# A nanobody against an NTF2 domain-containing protein

The target was an NTF2 domain-containing protein from Mycosphaerellaceae.

Target sequence: MAAEKIVELTDAELTKVATETAESFVDSFYTALHISRATVGTYYQAAVANEADAKRNLPFVCWNGEAYFSGTEFQKEFDKMPYFFLEVQSLNAHILNPCVSREGKKSHKEAERNVTISLQVSGYVRLFERKDGPMRGFADHIILTANKDTSKAGEGRQWVIQTQNFRFVV

Starting nanobody (VHH): QVKLEESGGGLVQAGGSLRLSCAASGRINSDYVMGWFRQTPGKERELVAAIELSDGSTHYADSVKGRFTISRDNAKSTVYLQMNSLKPEDTAVYYCAAASFYPLLTYWGPGTQVTVSS

Structure prediction before any mutation:
């Protein structure tokens, strides 16, 4: 059998993956924060205990300086947070790691999922009332990874949060 | 810690009035919004009215505008909901709530039943 070349995505293909994934994810995630609050923890990757370096547990979730290491842990704290409405004003996305694993031969579709994506999101949040409630700016930096846990959240969720740093902007 | 305690609920005939009170204890300051939510069985809580403690700005659900008035007493850390011209569809459990951006928490009262008979 002839040796086959590892598929590498072009810069244009990587940009398309990042843009389309980011737009879909942001629409879903920020909507869930105010209308499907019980599902928010499912947007995070399955917890991975660090076997080689204890400081690198994933997922890593930071909300206003408080850290969490699973979607379940974050969900407990999120349930205490106010009813609020987020309006996304800005989204920038780029491929962070264009090749997460070099093992094995990958189809073009598998190569599109073999990346991590950096999202920079900003906008406004209002307490209690969509139009007139107290308001703060927010900034959210998210790293997305492909969902590798097929037993989690069914077959529909393709991308999950690996890291997040959410904060209010003063 | 903030604790909220509602009072003033009960049974009233349509067209009647009730006044709900919500006393807050603990660390409440001018950065809070306080308000009233209501819930009927099988439905999610919905905002009824809110007041910003910083400047007294008020906000109302469309279904209660002109009939309900939210207010506060600066000295007592208490928020009131005056409910006039009550209708059977106003029947619900009414919850007092207080929230701020720091800490990012909602405090809820235990709820008080309001029942409007036709």
């Amino acid at each position: 059998m002839a040796a086959e070349k590892i598929v590498e995505l072009t810069d244009a293909e990587l940009t398309k993956v990042a843009t389309e994934t980011a737009e879909s994810f942001v629409d879903s995630f920020y909507t869930a924060l105010h209308i499907s609050r019980a599902t928010v923890g499912t947007y995070y990757q399955a917890a991975v205990a660090n076997e080689a370096d204890a400081k690198r547990n994933l997922p890593f979730v930071c909300w206003n300086g408080e850290a969490y290491f699973s979607g379940t842990e974050f969900q407990k704290e999120f349930d205490k947070m106010p009813y609020f409405f987020l309006e996304v004003q800005s989204l920038n996305a780029h491929i962070l790691n264009p090749c997460v694993s070099r093992e094995g031969k990958k189809s073009h579709k598998e190569a599109e999922r073999n990346v991590t994506i950096s999202l920079q999101v900003s906008g406004y949040v209002r307490l209690f009332e969509r139009k007139d409630g107290p308001m703060r700016g927010f900034a959210d930096h998210i790293i997305l990874t492909a969902n590798k846990d097929t037993s989690k959240a069914g077959e529909g969720r393709q991308w999950v949060i690996q890291t997040q740093n959410f904060r209010f902007v003063v | 810690q903030v604790k909220l305690e509602e009072s003033g609920g009960g049974l009233v005939q349509a067209g009647g009035s009730l006044r709900l009170s919500c006393a807050a204890s603990g660390r409440i300051n001018s950065d809070y919004v306080m308000g009233w939510f209501r819930q009927t069985p099988g439905k999610e809580r919905e905002l009824v009215a809110a007041i910003e403690l910083s400047d007294g700005s008020t906000h109302y659900a469309d279904s209660v505008k002109g009939r309900f008035t939210i207010s506060r007493d600066n000295a007592k850390s208490t928020v009131y909901l005056q409910m006039n011209s009550l209708k059977p569809e106003d029947t619900a459990v009414y919850y007092c709530a207080a929230a701020s951006f720091y800490p990012l928490l909602t405090y809820w009262g235990p709820g008080t039943q309001v029942t409007v008979s036709s």

All structures and binding effects here were predicted by a model, and experiments might show otherwise.

## CDR1 and CDR3

The first mutant had tyrosine in place of Val33 in the binder's CDR1 (numbered sequentially along each chain), and the calculation disfavored it. Valine had rested against target Leu127, Phe128 and Pro134. With tyrosine the complex could not be placed reliably, so the starting design remained the baseline.

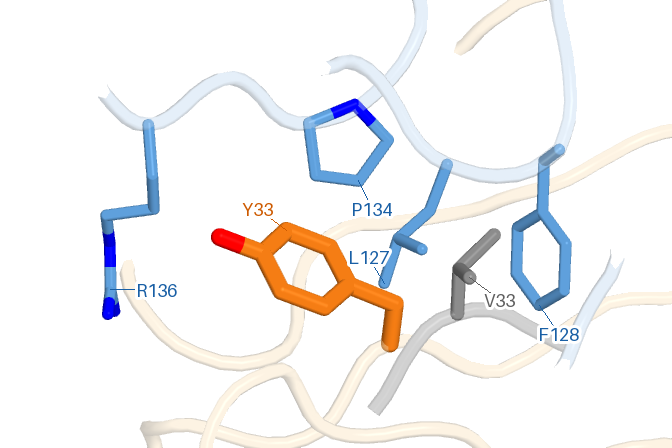
Tyrosine in place of Val33 near target Leu127, Phe128 and Pro134, with the old side chain gray, the new one orange and target residues blue. Dashes in these pictures mark polar contacts in a single prediction; the discussion ignores those that don't recur across predictions.

Lysine in place of Leu104, in CDR3, made the nanobody less likely to bind, by the model. Leucine had lain against target Met81, Pro82 and Phe168, a nonpolar patch that probably had little to offer a charged group. No dependable pose emerged.

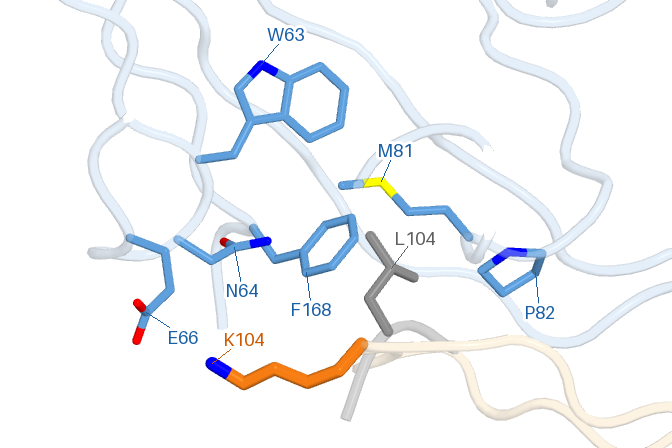
Lysine in place of Leu104, laid onto the earlier design's pose, with target Met81, Pro82 and Phe168.

Phenylalanine in place of Leu104 was favored by the calculation. The ring kept leucine's partners and also reached target Phe84 and Leu127, suggesting that it filled the hydrophobic patch more completely. Binder His59 also gained a hydrogen bond to target Asp132. This mutant became the baseline.

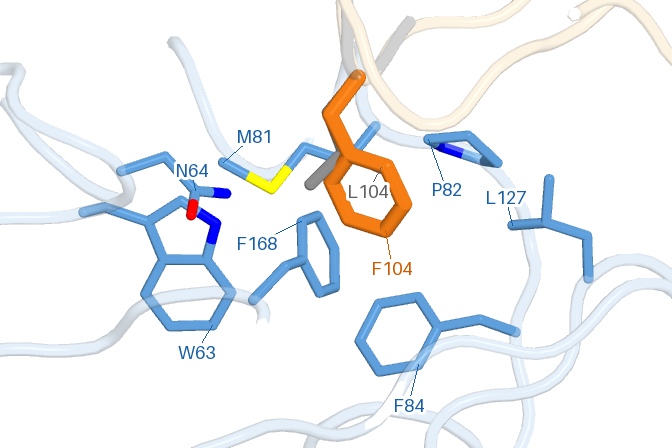
Phenylalanine in place of Leu104, with target Met81, Pro82, Phe84, Leu127 and Phe168.

With aspartate in place of Leu105, the model judged binding less likely. Leucine had packed against target Lys80, whereas aspartate only grazed target Pro82 and, despite its charge, formed no salt bridge to the lysine. Binder His59 also lost its hydrogen bond to target Asp132.

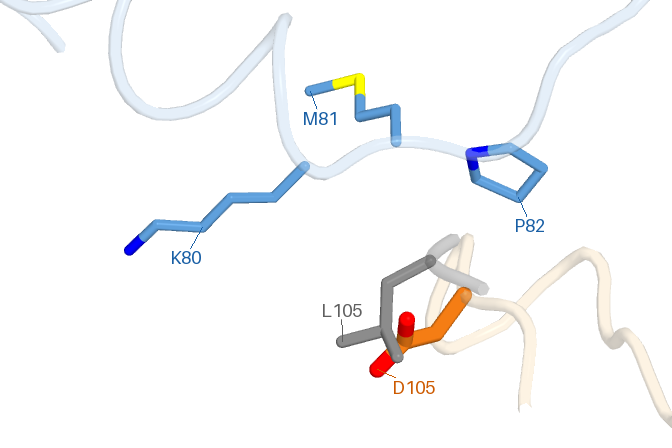
Aspartate in place of Leu105, with target Lys80, Met81 and Pro82.

The calculation disfavored threonine in place of Phe104. Threonine still met target Met81, Pro82, Phe84 and Phe168 but fell short of Leu127, and the bond from binder His59 to target Asp132 disappeared. A small, partly polar side chain presumably covered this patch less well than the ring.

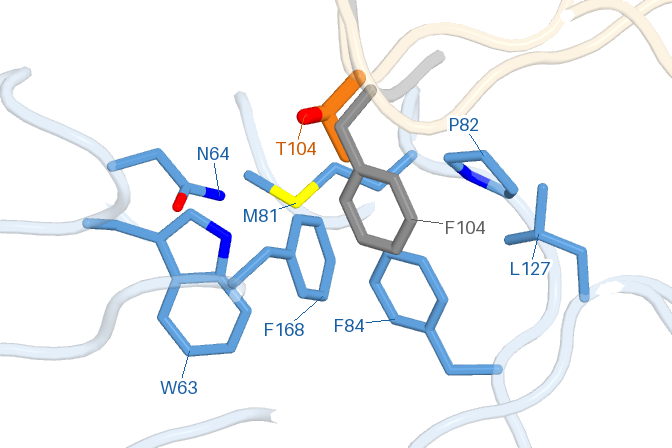
Threonine in place of Phe104, with target Met81, Pro82, Phe84, Leu127 and Phe168.

## The base of CDR1 and the CDR3 side chains

Tyrosine in place of Gly35 gave a mutant that the model rated less likely to bind. Glycine had only brushed target Phe128, while tyrosine made a hydrogen bond to the backbone of target Leu127. Packing around target Phe128 changed too: binder Ala50 and His59 gained contact with it, and Phe37 lost contact. The added bulk may have cost more than the new bond returned.

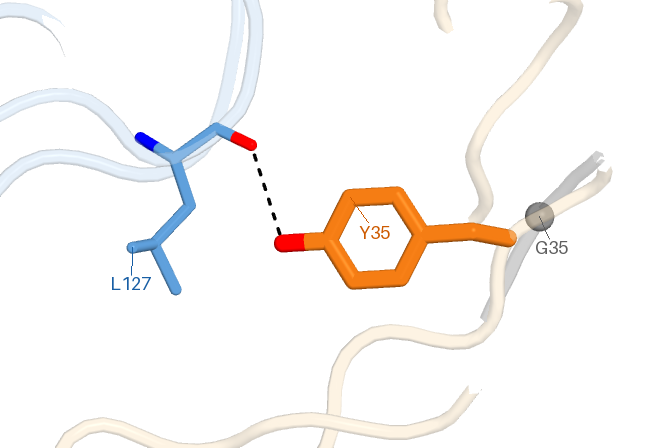
Tyrosine in place of Gly35, with target Leu127.

Leucine in place of Phe101, in CDR3, was disfavored by the calculation. The ring had spanned target Val125, Leu127, Pro134, Met135, Arg136 and Phe168, of which leucine kept only Arg136 and Phe168. The binder shifted, and its Glu52 and Asp62 formed salt bridges with target Arg136 and Lys131, respectively. These apparently could not replace the broad aromatic packing.

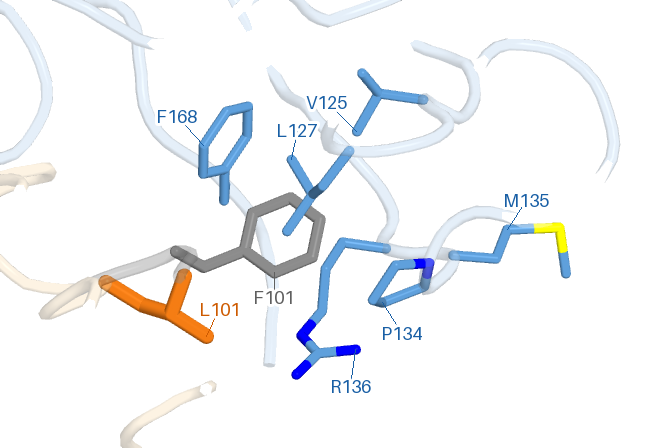
Leucine in place of Phe101, with target Val125, Leu127, Arg136 and Phe168.

By the model, phenylalanine in place of Leu105 made binding far less likely. Leucine had leaned on target Lys80, but the mutant had no trustworthy pose to compare. The rigid ring may have fitted poorly there, even though the same edit had helped at neighboring position 104.

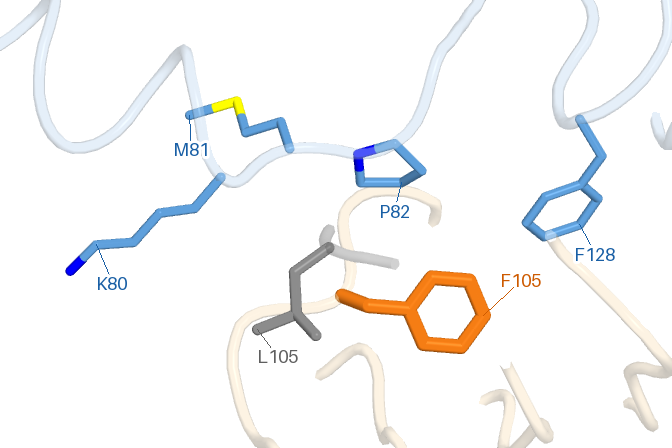
Phenylalanine in place of Leu105, with target Lys80, Met81, Pro82 and Phe128.

The calculation strongly disfavored lysine in place of Phe101, and it settled on no clear arrangement of the complex. A flexible, positive side chain was probably a poor substitute for a ring lying against target Val125, Leu127 and Phe168, particularly with the target's positive Arg136 alongside.

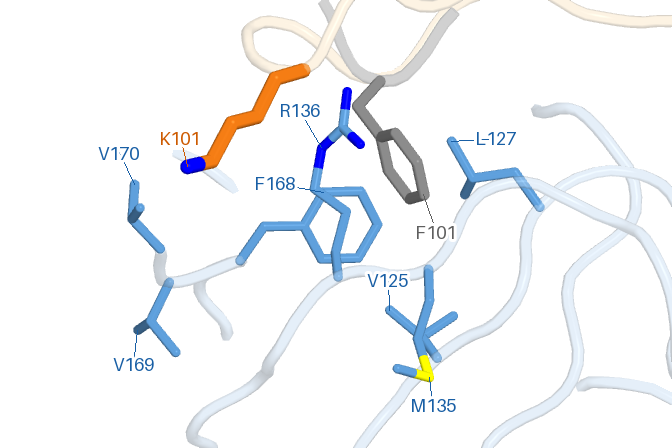
Lysine in place of Phe101, with target Val125, Leu127, Arg136 and Phe168.

## CDR2 and the target loop

With histidine in place of Glu52, in CDR2, the nanobody was more likely to bind, by the model. Glutamate had touched only target Pro134. Histidine lay along target Asp132, Gly133 and Pro134 and made hydrogen bonds to Glu129 and the Asp132 backbone, although binder His59 lost its hold on Asp132. Trading a negative charge for a hydrogen-bond donor plausibly suited this acidic loop. The edit joined Phe104 in the baseline.

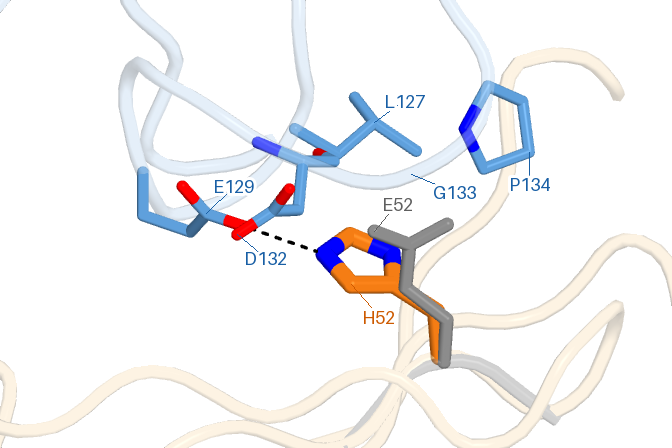
Histidine in place of Glu52, with the old binder laid onto the new pose, beside target Glu129, Asp132, Gly133 and Pro134.

Leucine in place of Ala50 was disfavored by the calculation. Alanine had contacted target Phe128, and leucine also reached Glu129. However, binder Leu47 lost contact with target Phe128, and binder His52 lost its packing and backbone hydrogen bond with target Asp132. The larger side chain seemed to crowd its neighbors.

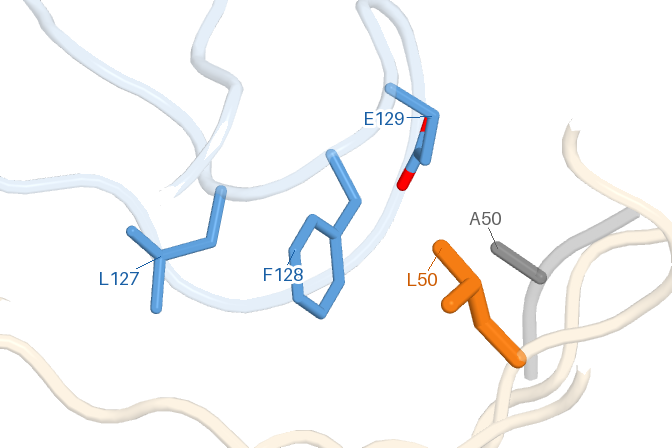
Leucine in place of Ala50, with target Leu127, Phe128 and Glu129.

## Around target Leu127 and Phe128

Phenylalanine in place of Ala99, in CDR3, left the nanobody far less likely to bind, according to the model. Alanine's methyl group had sat against target Pro82 and Phe128, where there was probably no room for a ring. The mutant's placement was too uncertain to confirm this.

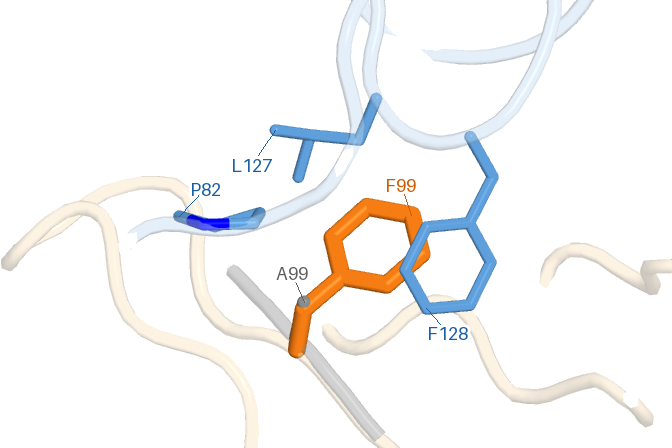
Phenylalanine in place of Ala99, laid onto the earlier design's pose, with target Pro82, Leu127 and Phe128.

Phenylalanine in place of Gly35 was strongly disfavored by the calculation. The ring pressed on target Phe128, which glycine had scarcely reached, but binder Val33 lost target Leu127 and Phe128, and binder His52 lost its bond to the target Asp132 backbone. As with tyrosine here, bulk appeared to disturb the surrounding fit.

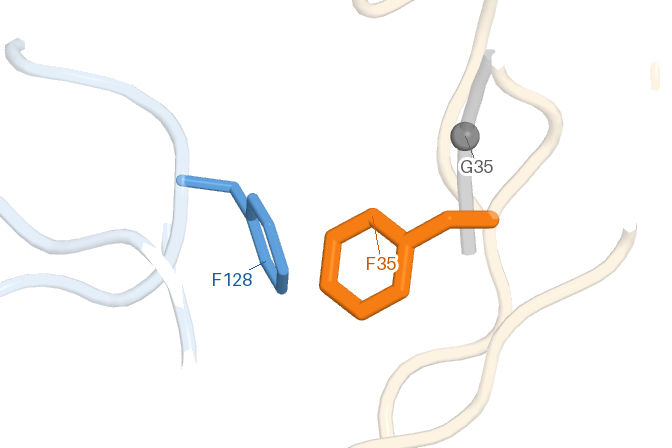
Phenylalanine in place of Gly35, with target Phe128.

The model rated binding far less likely with glutamate in place of Phe101. No credible pose was found, even though the ring's former partners included the oppositely charged target Arg136. Together with the leucine and lysine mutants, this suggested that the site needed a broad nonpolar surface.

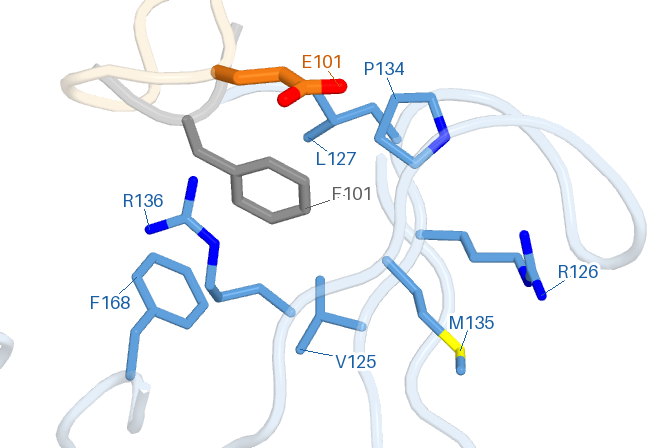
Glutamate in place of Phe101, laid onto the earlier design's pose, with target Val125, Leu127, Arg136 and Phe168.

Tyrosine in place of Val33, now on the baseline carrying His52 and Phe104, was favored by the calculation and was kept. Tyrosine retained valine's contacts with target Leu127 and Phe128, extended to Gly133 and Pro134, and hydrogen-bonded to Glu129. Binder His59 regained its packing and hydrogen bond with target Asp132, while binder His52 and Ala97 stopped packing against target Asp132 and Phe128, respectively. Since this edit had been disfavored in the starting design, His52, Phe104 or both probably helped accommodate it, but no mutant separated their roles.

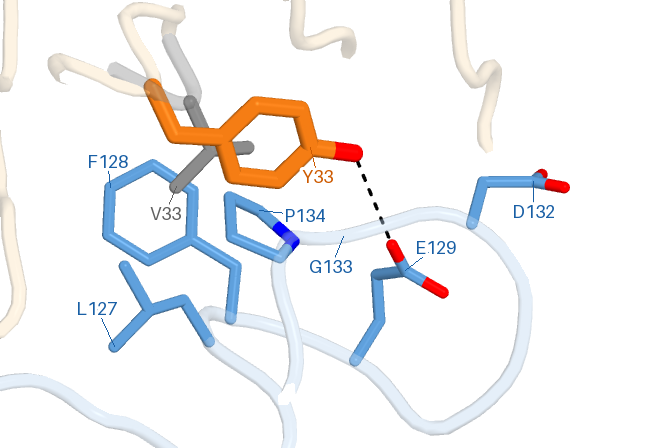
Tyrosine in place of Val33, with target Leu127, Phe128, Glu129, Gly133 and Pro134.

## The whole interface

The best design combined Tyr33, His52 and Phe104. It had a confidently predicted interface and was, by the model, far more likely to bind than the starting nanobody.

Final sequence: QVKLEESGGGLVQAGGSLRLSCAASGRINSDYYMGWFRQTPGKERELVAAIHLSDGSTHYADSVKGRFTISRDNAKSTVYLQMNSLKPEDTAVYYCAAASFYPFLTYWGPGTQVTVSS

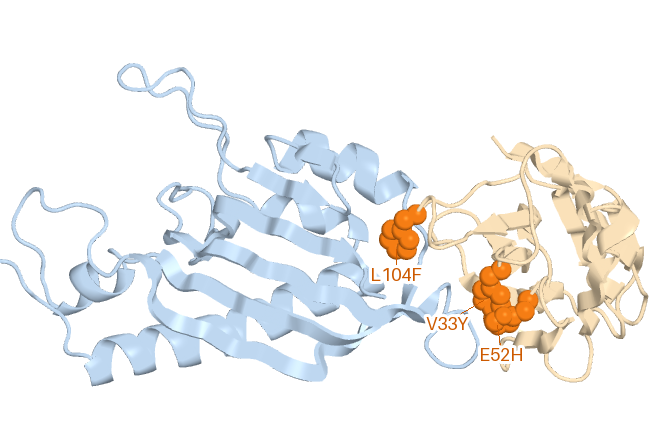
The final complex, with the target pale blue, the binder pale orange and the side chains that differ from the start as orange spheres.

The predictions favored aromatic rings at binder positions 101 and 104. Phe101 covered the target surface around Val125, Leu127, Met135 and Phe168, and Phe104 covered the adjoining Met81, Pro82 and Phe84. Along the target loop bearing Glu129 and Asp132, they favored rings that could also form hydrogen bonds: binder His52, His59 and Tyr33, the last only once the other edits were present. Binder Phe37, Leu47 and Ala99 surrounded target Phe128, binder Trp108 rested on target Tyr83, and binder Thr106 made a backbone hydrogen bond with target Lys80.

The predictions also favored keeping the binder's Gly35, Ala50 and Ala99 small, and retaining Leu105 over aspartate or phenylalanine. They disfavored charged or smaller side chains at 101 and 104, and added bulk close to target Phe128 at positions 35 and 50 was disfavored even when it brought new contacts.